The target is a DUF6036 domain-containing protein from Verrucomicrobiota: MTNAERILETLDNRLDHEVSLVVYGRAAIALGFENPPEAVTKTLDVDAVIPLSESARFRADLNFWDAQEGTNRELQKEGLYITHLFEADQVFLRRDWEQYLVSITRPSTRWLKLFRPATLDLILTKMMRGDDPQDMADIAFMVRHDQTTAERIENAFVEAVIPDLVELRDAFERAKPRVREIVRQGGAEQ

The starting design is a 65-residue minibinder: MSERYERIKAELLRIVIERASDYREINELLSELVKELIGDGMSKEEAREIKWDVQRELIYAYFFR

Computed backbone of the complex, before any changes:
């Protein structure tokens, strides 16, 4: 059982109603892709993103927040935790990213309905720290797994919604040439 | 939100950015500060709203340091 599965099962056991959760970060790679290598799946946390249309519902959901806090408290000695749930306007995603969600079927859950963003959107989320080597390795895996084409990645760059902050715009611009190279190399390895 | 709410939010942001070095420490410290606000008389609902707003603004301290 992966750390992400243990975290999500612990959260699910503390819920009393259905919650749809969009997982991103390495937990989404570990649970939402076939045969990911350990180097791109090692994580101690679960990251999630909330669609803007769902923000008010999540803010008012007292049981969910109690469950999240209880999960983090229960798993504290193991160093496992759920990160803050970020709203969609805080991360790099395509404009219409919600239309392309992919279901995650692991772990088996009673209350959680689990999803991840499409691969193109996950790639965008990994560009937020610029050309960070670990993020680029995660992107390389995803590009190879899905056989991401140059045309699709360039369209994703055009459709990406970047929060209006200098640091994030700069990170996006630093990451783009590295991601282009990763896509070019992935295509050459066919 | 009220001027008091915004002042408390700004104070929490300042404390967390100053004292926490990674996301786990951010979560732990913010949870402790929110407990203090509740102990001082803030409703649980308002305290969770402040926590949400502070965490929303911490994305850049979390992702880019």
């Amino acid at each position: 059982m992966t750390n992400a599965e243990r975290i999500l099962e612990t959260l699910d056991n503390r819920l009393d109603h259905e919650v749809s959760l969009v997982v991103y970060g390495r937990a989404a790679i570990a649970l939402g892709f076939e045969n990911p290598p350990e180097a791109v799946t090692k994580t101690l946390d679960v990251d999630a993103v909330i669609p803007l249309s769902e923000s008010a519902r999540f803010r008012a959901d007292l049981n969910f927040w109690d469950a999240q806090e209880g999960t983090n408290r229960e798993l504290q000695k193991e160093g496992l935790y759920i990160t803050h749930l970020f709203e969609a306007d805080q991360v790099f995603l395509r404009r219409d990213w919600e239309q392309y969600l992919v279901s995650i079927t692991r772990p088996s859950t009673r209350w959680l309905k689990l999803f991840r963003p499409a691969t193109l959107d996950l790639i965008l989320t990994k560009m937020m720290r610029g050309d960070d080597p670990q993020d680029m390795a995660d992107i390389a895996f995803m590009v190879r797994h899905d056989q991401t084409t140059a045309e699709r990645i360039e369209n994703a760059f055009v459709e990406a919604v970047i929060p209006d902050l200098v640091e994030l715009r700069d990170a996006f611009e630093r990451a783009k040439p590295r991601v282009r190279e990763i896509v070019r190399q992935g295509g050459a390895e066919q | 939100m009220s001027e008091r709410y915004e002042r408390i939010k700004a104070e929490l942001l300042r404390i967390v950015i100053e004292r926490a070095s990674d996301y786990r420490e951010i979560n732990e410290l913010l949870s402790e500060l929110v407990k203090e606000l509740i102990g001082d008389g803030m409703s649980k609902e308002e305290a969770r709203e402040i926590k949400w707003d502070v965490q929303r603004e911490l994305i850049y301290a979390y992702f880019f340091r």

The site spans target helices bearing R59, L62, W65, E69 and R73, a strand-and-loop stretch from Y81 to E87, and a patch around M128, E167 and L168. The binder faces it with helices 2 and 3. All structures and outcomes here are computed and would need checking by experiment. Each mutant is made from the best design so far, called the template, and compared with it.

How does R48H+Q55E, both in helix 3, compare with the starting design?

Result: It scores above the start and becomes the template. R48 formed a salt bridge with target D66; H48 instead lies against target W65 and hydrogen-bonds to the backbone of R59, still touching L62. Position 55 keeps its hydrogen bond to target H84. Histidine may fit this surface more snugly, but neither swap is tested alone.

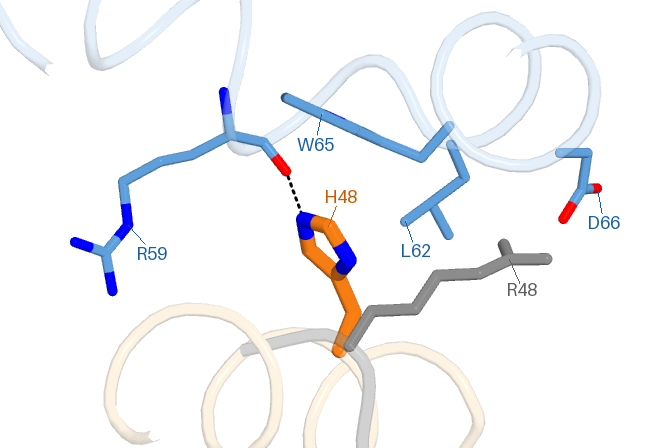
R48H beside target R59, L62, W65 and D66, with the old side chain gray, the new one orange and target residues blue. The close-ups each come from a single predicted structure, whose polar contacts are dashed; the discussion ignores those that don't recur across predictions.

What does W52E+I59Y do in helix 3?

Result: The mutant scores far below the template and cannot be placed reliably. W52 nestled among target I50, F58, R59, W65 and E87, while I59 touched target H84 and F86. A carboxylate probably suits that partly hydrophobic pocket poorly, though the bulkier Y59 may share the blame.

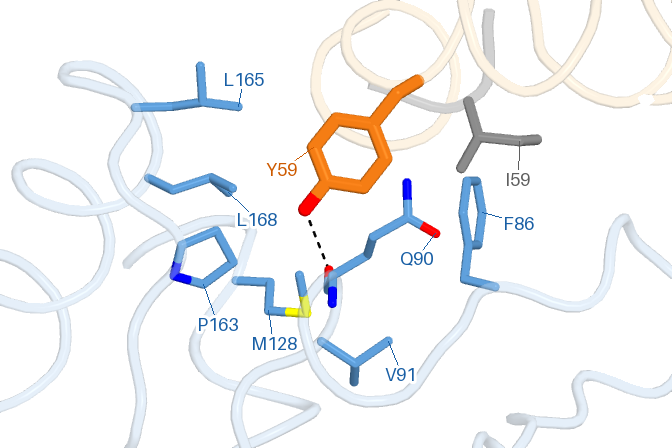
I59Y near target F86, Q90 and L165.

What follows from N27S+E49Q, in helices 2 and 3?

Result: It scores about level, so the template stays. Position 27 only grazes target N72 with either side chain. The salt bridge from E49 to target R59 fades to a faint contact, suggesting that this charge pair matters little.

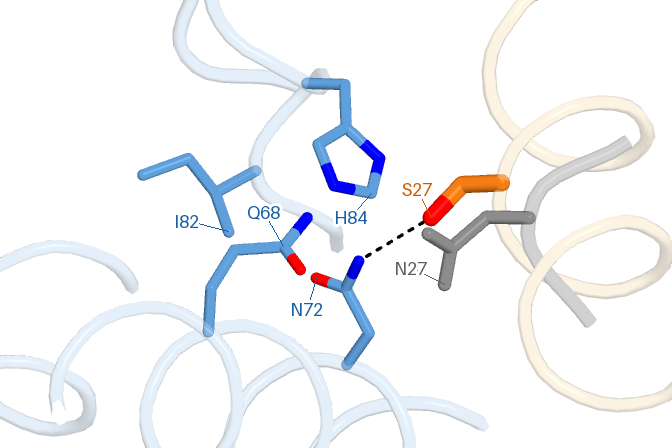
N27S near target Q68 and N72.

How does E28D+F64Y, in helices 2 and 3, fare?

Result: There is no real change, and neither swap is kept. The shorter D28 loses a marginal contact with target Q76. Y64 leaves target E167 but still rests on L168, so either aromatic ring seems to serve.

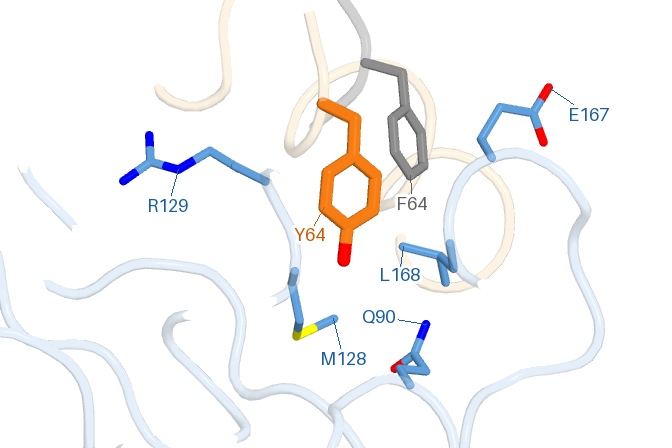
F64Y beside target E167 and L168.

Where does W52E+Y60T, in helix 3, land?

Result: It scores far below the template, with no dependable binding position. The swaps remove the tryptophan beside target W65 and the tyrosine that covered target Q90, L165 and L168. Both mutants carrying W52E have fallen steeply, which casts suspicion on that swap without isolating it.

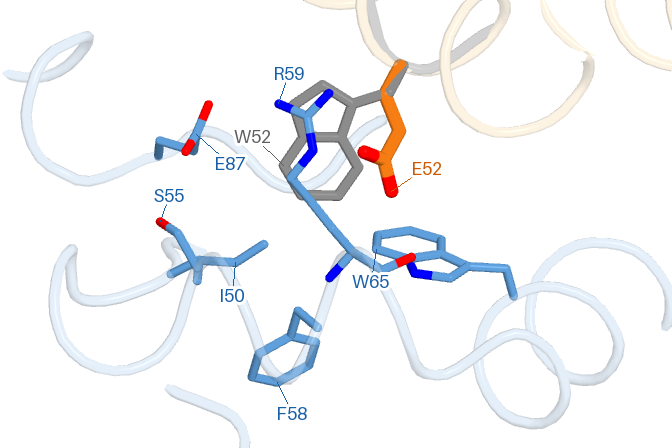
W52E laid onto the template's pose, among target I50, F58, W65 and E87.

What happens with K44T+F64E, at opposite ends of helix 3?

Result: This pair scores far below the template, and its placement is uncertain. K44 touched target L62 and paired with D66, while F64 lay on target E167 and L168. The lost salt bridge, or an acid brought near target E167, could be responsible.

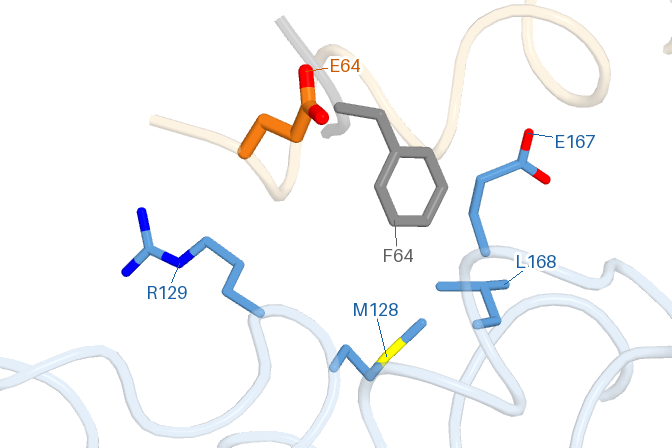
F64E near target R129, E167 and L168.

What is the effect of S31Y+E55R, in helices 2 and 3?

Result: The mutant scores above the template and replaces it. S31 hydrogen-bonded to target E69, whereas Y31 spreads across target E69 and R73. R55 gives up the bond to target H84 and only brushes W65, T83 and L85. Binder N27, E28 and K51 gain polar links to target T83, Y81 and E69 respectively, while binder Y23 loses some contacts. The benefit could come from either swap or from this wider resettling.

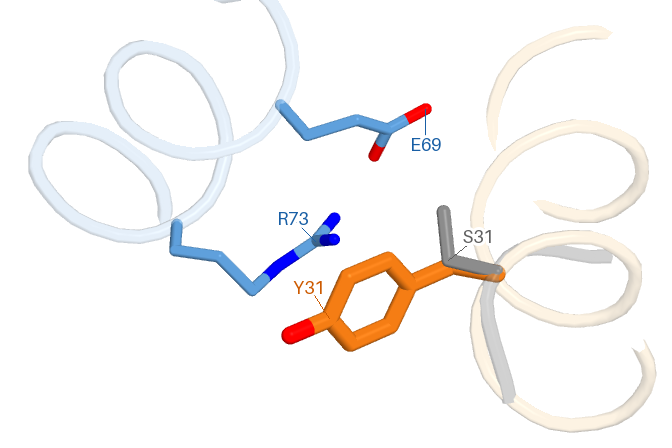
S31Y beside target E69 and R73.

How does E28K alone, in helix 2, compare?

Result: It scores below the template. E28 made a salt bridge with target R73 and a hydrogen bond to Y81; lysine makes neither and merely skims target Q76. Its positive charge is probably unwelcome near the arginine.

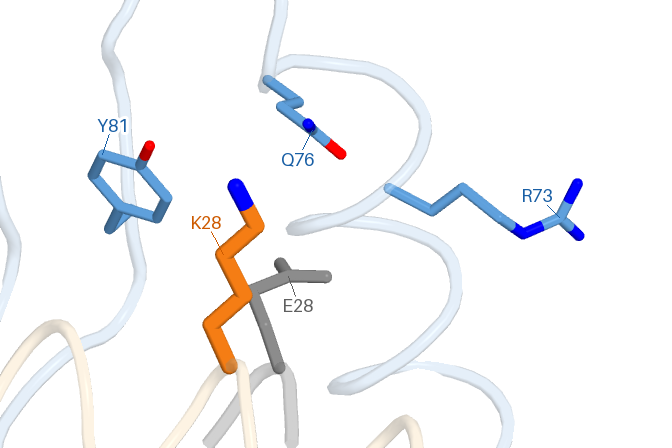
E28K near target R73, Q76 and Y81.

What about W52T alone, in helix 3?

Result: The mutant scores far below the template and has no trustworthy placement. Threonine is presumably too small to span target F58, R59, W65 and E87 as tryptophan did. Losing this ring is enough to disrupt the predicted interface, even with no charge added.

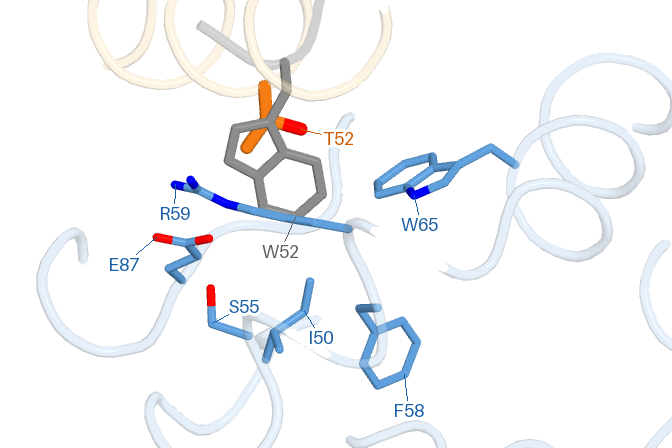
W52T among target F58, R59, W65 and E87.

What does R24S+E28K do in helix 2?

Result: It scores far below the template. S24 still touches target Y81 but lacks arginine's hydrogen bond to the target G79 backbone, and K28 again loses target R73 and Y81. The drop exceeds that of E28K alone, suggesting that the reach of R24 matters here.

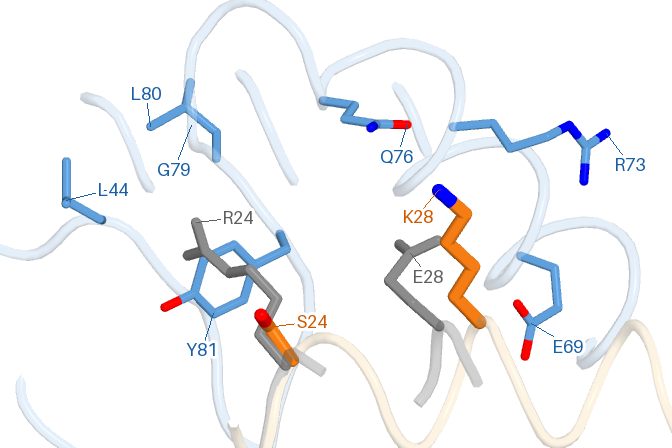
R24S+E28K near target R73, G79 and Y81.

How does W52Y, in helix 3, turn out?

Result: It scores above the template and is carried forward. Tyrosine loses target F58 but keeps a ring against R59 and W65, and adds a hydrogen bond to E87. An aromatic ring with a polar tip appears well matched to this pocket and its acidic edge. Binder R55 and I59 also gain hydrogen bonds to target Q68 and H84, while helix 2 loses some.

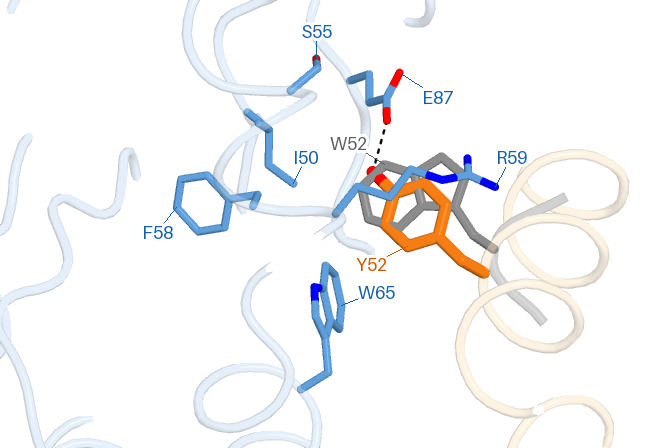
W52Y among target F58, R59, W65 and E87.

What comes of Y31E+F64T, in helices 2 and 3?

Result: The pair scores far below the template. Y31 leaned on target R73, whereas E31 sits against the like-charged target E69. T64 retains target E167 but no longer reaches L168. Repulsion and lost hydrophobic cover are both plausible causes.

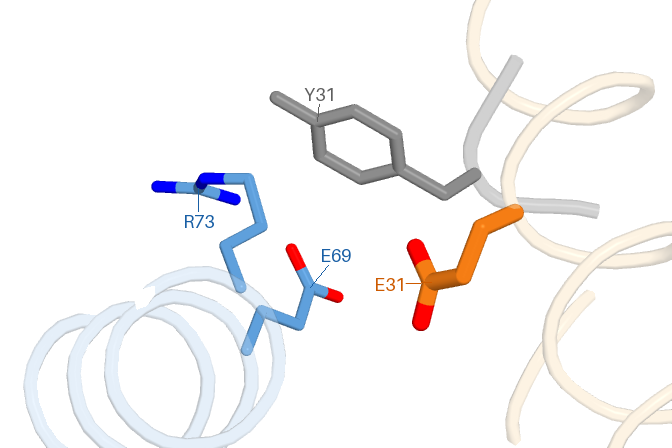
Y31E beside target E69 and R73.

Where does N27E+Y60H, in helices 2 and 3, stand?

Result: Scoring above the template, it takes over. N27 scarcely reached target Y81 and T83; the longer E27 rests on both and hydrogen-bonds to target Q68 and T83. H60 touches only target E167, giving up tyrosine's contacts with F86, Q90, L165 and L168. The contacts point to E27 as the source of the gain, but no mutant separates the swaps.

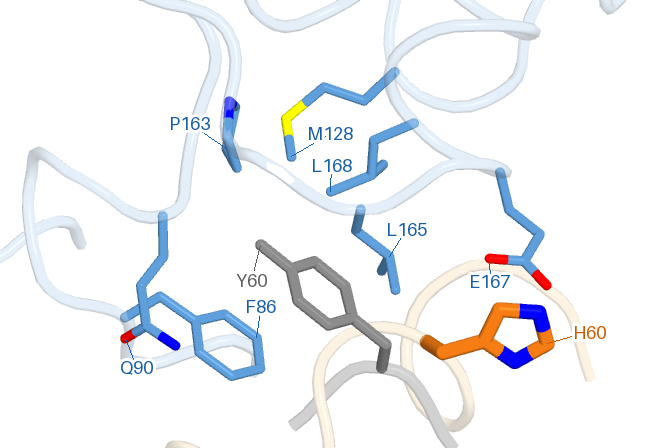
Y60H near target F86, Q90, E167 and L168.

How does Y23M+Y52N, in helices 2 and 3, perform?

Result: It scores far below the template, and no reliable complex emerges. Y23 hydrogen-bonded to target D45 and lay along Y81, T83 and H84, while Y52 filled the pocket by target W65. The fall fits the earlier losses of a ring at 52, though Y23M may contribute.

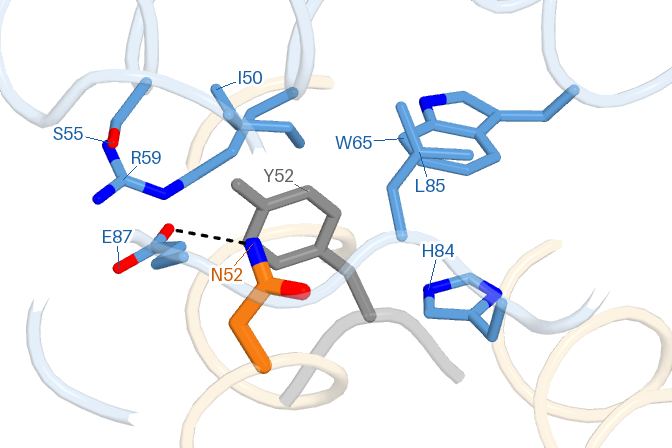
Y52N among target I50, R59, W65 and E87.

What happens with E28R+I59A, in helices 2 and 3?

Result: This mutant scores far below the template. R28 holds none of glutamate's contacts with target R73, Q76 and Y81, and the small A59 keeps target F86 but loses Q90. Binder Y23 also sheds much of its packing. A positive charge at 28 again looks unfavorable, and the lost bulk at 59 may add to the cost.

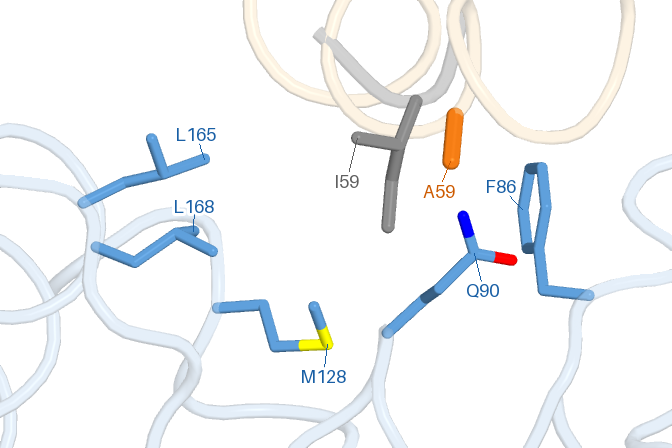
I59A beside target F86 and Q90.

How does E28Q+H48Q, in helices 2 and 3, compare?

Result: It scores about even with the template and is not adopted. Q28 loses the bonds to target R73 and Y81. Q48 leaves target W65, stays on L62 and moves its hydrogen bond from D66 to E69, suggesting some latitude at this position.

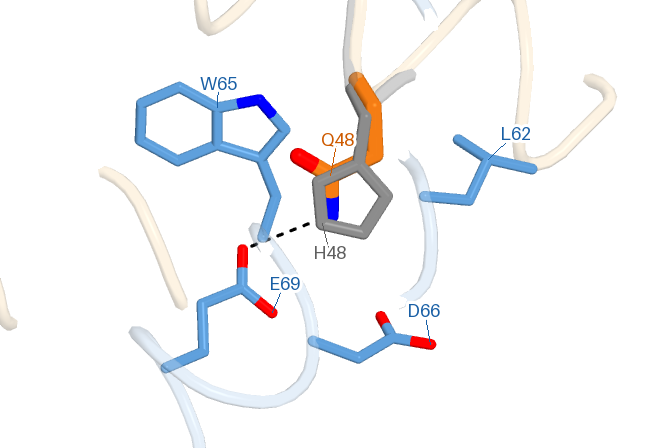
H48Q near target L62, W65, D66 and E69.

What does E28W do in helix 2?

Result: It scores on a par with the template, which stays. Tryptophan lies against target R73 and Q76, perhaps making up for the salt bridge and hydrogen bond it gives up.

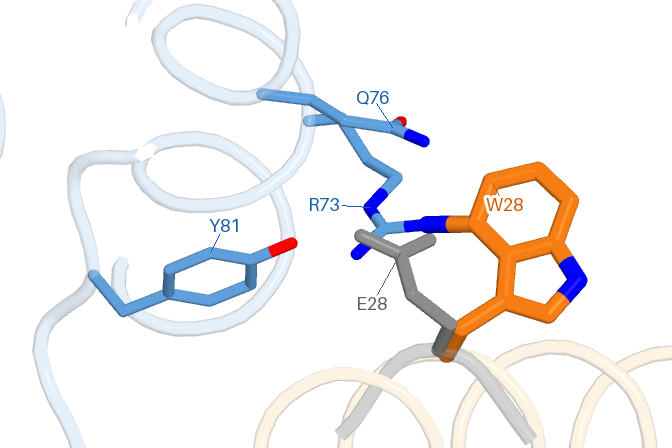
E28W beside target R73, Q76 and Y81.

How does E28Q, in helix 2, fare alone?

Result: The score is essentially unchanged, and the template stands. Glutamine only grazes target Q76, so glutamate's bonds to target R73 and Y81 appear dispensable. The penalty for lysine therefore more likely reflects added positive charge than lost bonds.

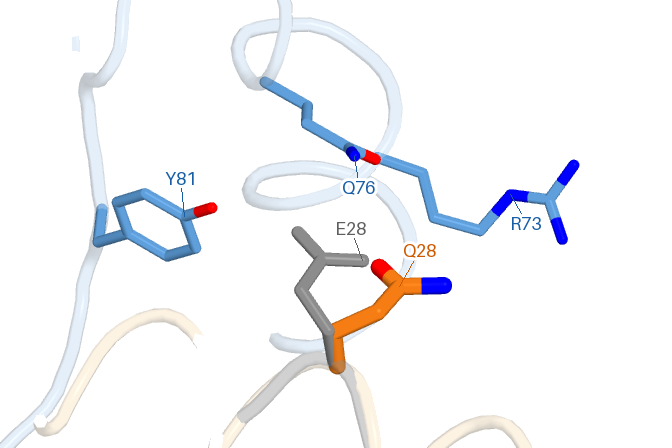
E28Q beside target R73, Q76 and Y81.

The best design carries N27E+S31Y+R48H+W52Y+Q55R+Y60H, has a confidently predicted interface and scores far above the start: MSERYERIKAELLRIVIERASDYREIEELLYELVKELIGDGMSKEEAHEIKYDVRRELIHAYFFR

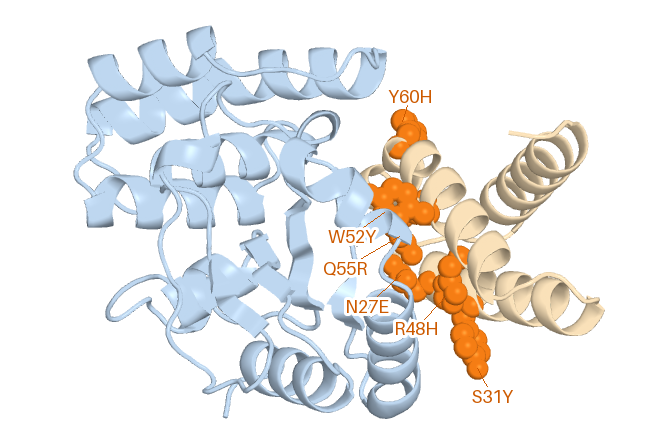
The final complex, with the target pale blue, the binder pale orange and side chains that differ from the start as orange spheres.

The predictions most clearly favor an aromatic ring at binder position 52, against target R59 and W65. Tyrosine, which also hydrogen-bonds to target E87, does best among those tried. With less certainty, because the swaps came in pairs, they favor a ring at 64 over target L168, tyrosine at 31 across target E69 and R73, and glutamate at 27 reaching target Q68 and T83. Paired swaps likewise support keeping binder Y23 and R24 by target Y81, binder K44 by target D66, and binder I59 on target F86.

Binder positions 48 and 49 appear to accept glutamine, and 28 accepts the acidic and neutral side chains tried. The predictions disfavor a small or non-aromatic polar residue at 52 and a positive charge at 28, and probably also an acid at 31 or the loss of the ring at 64.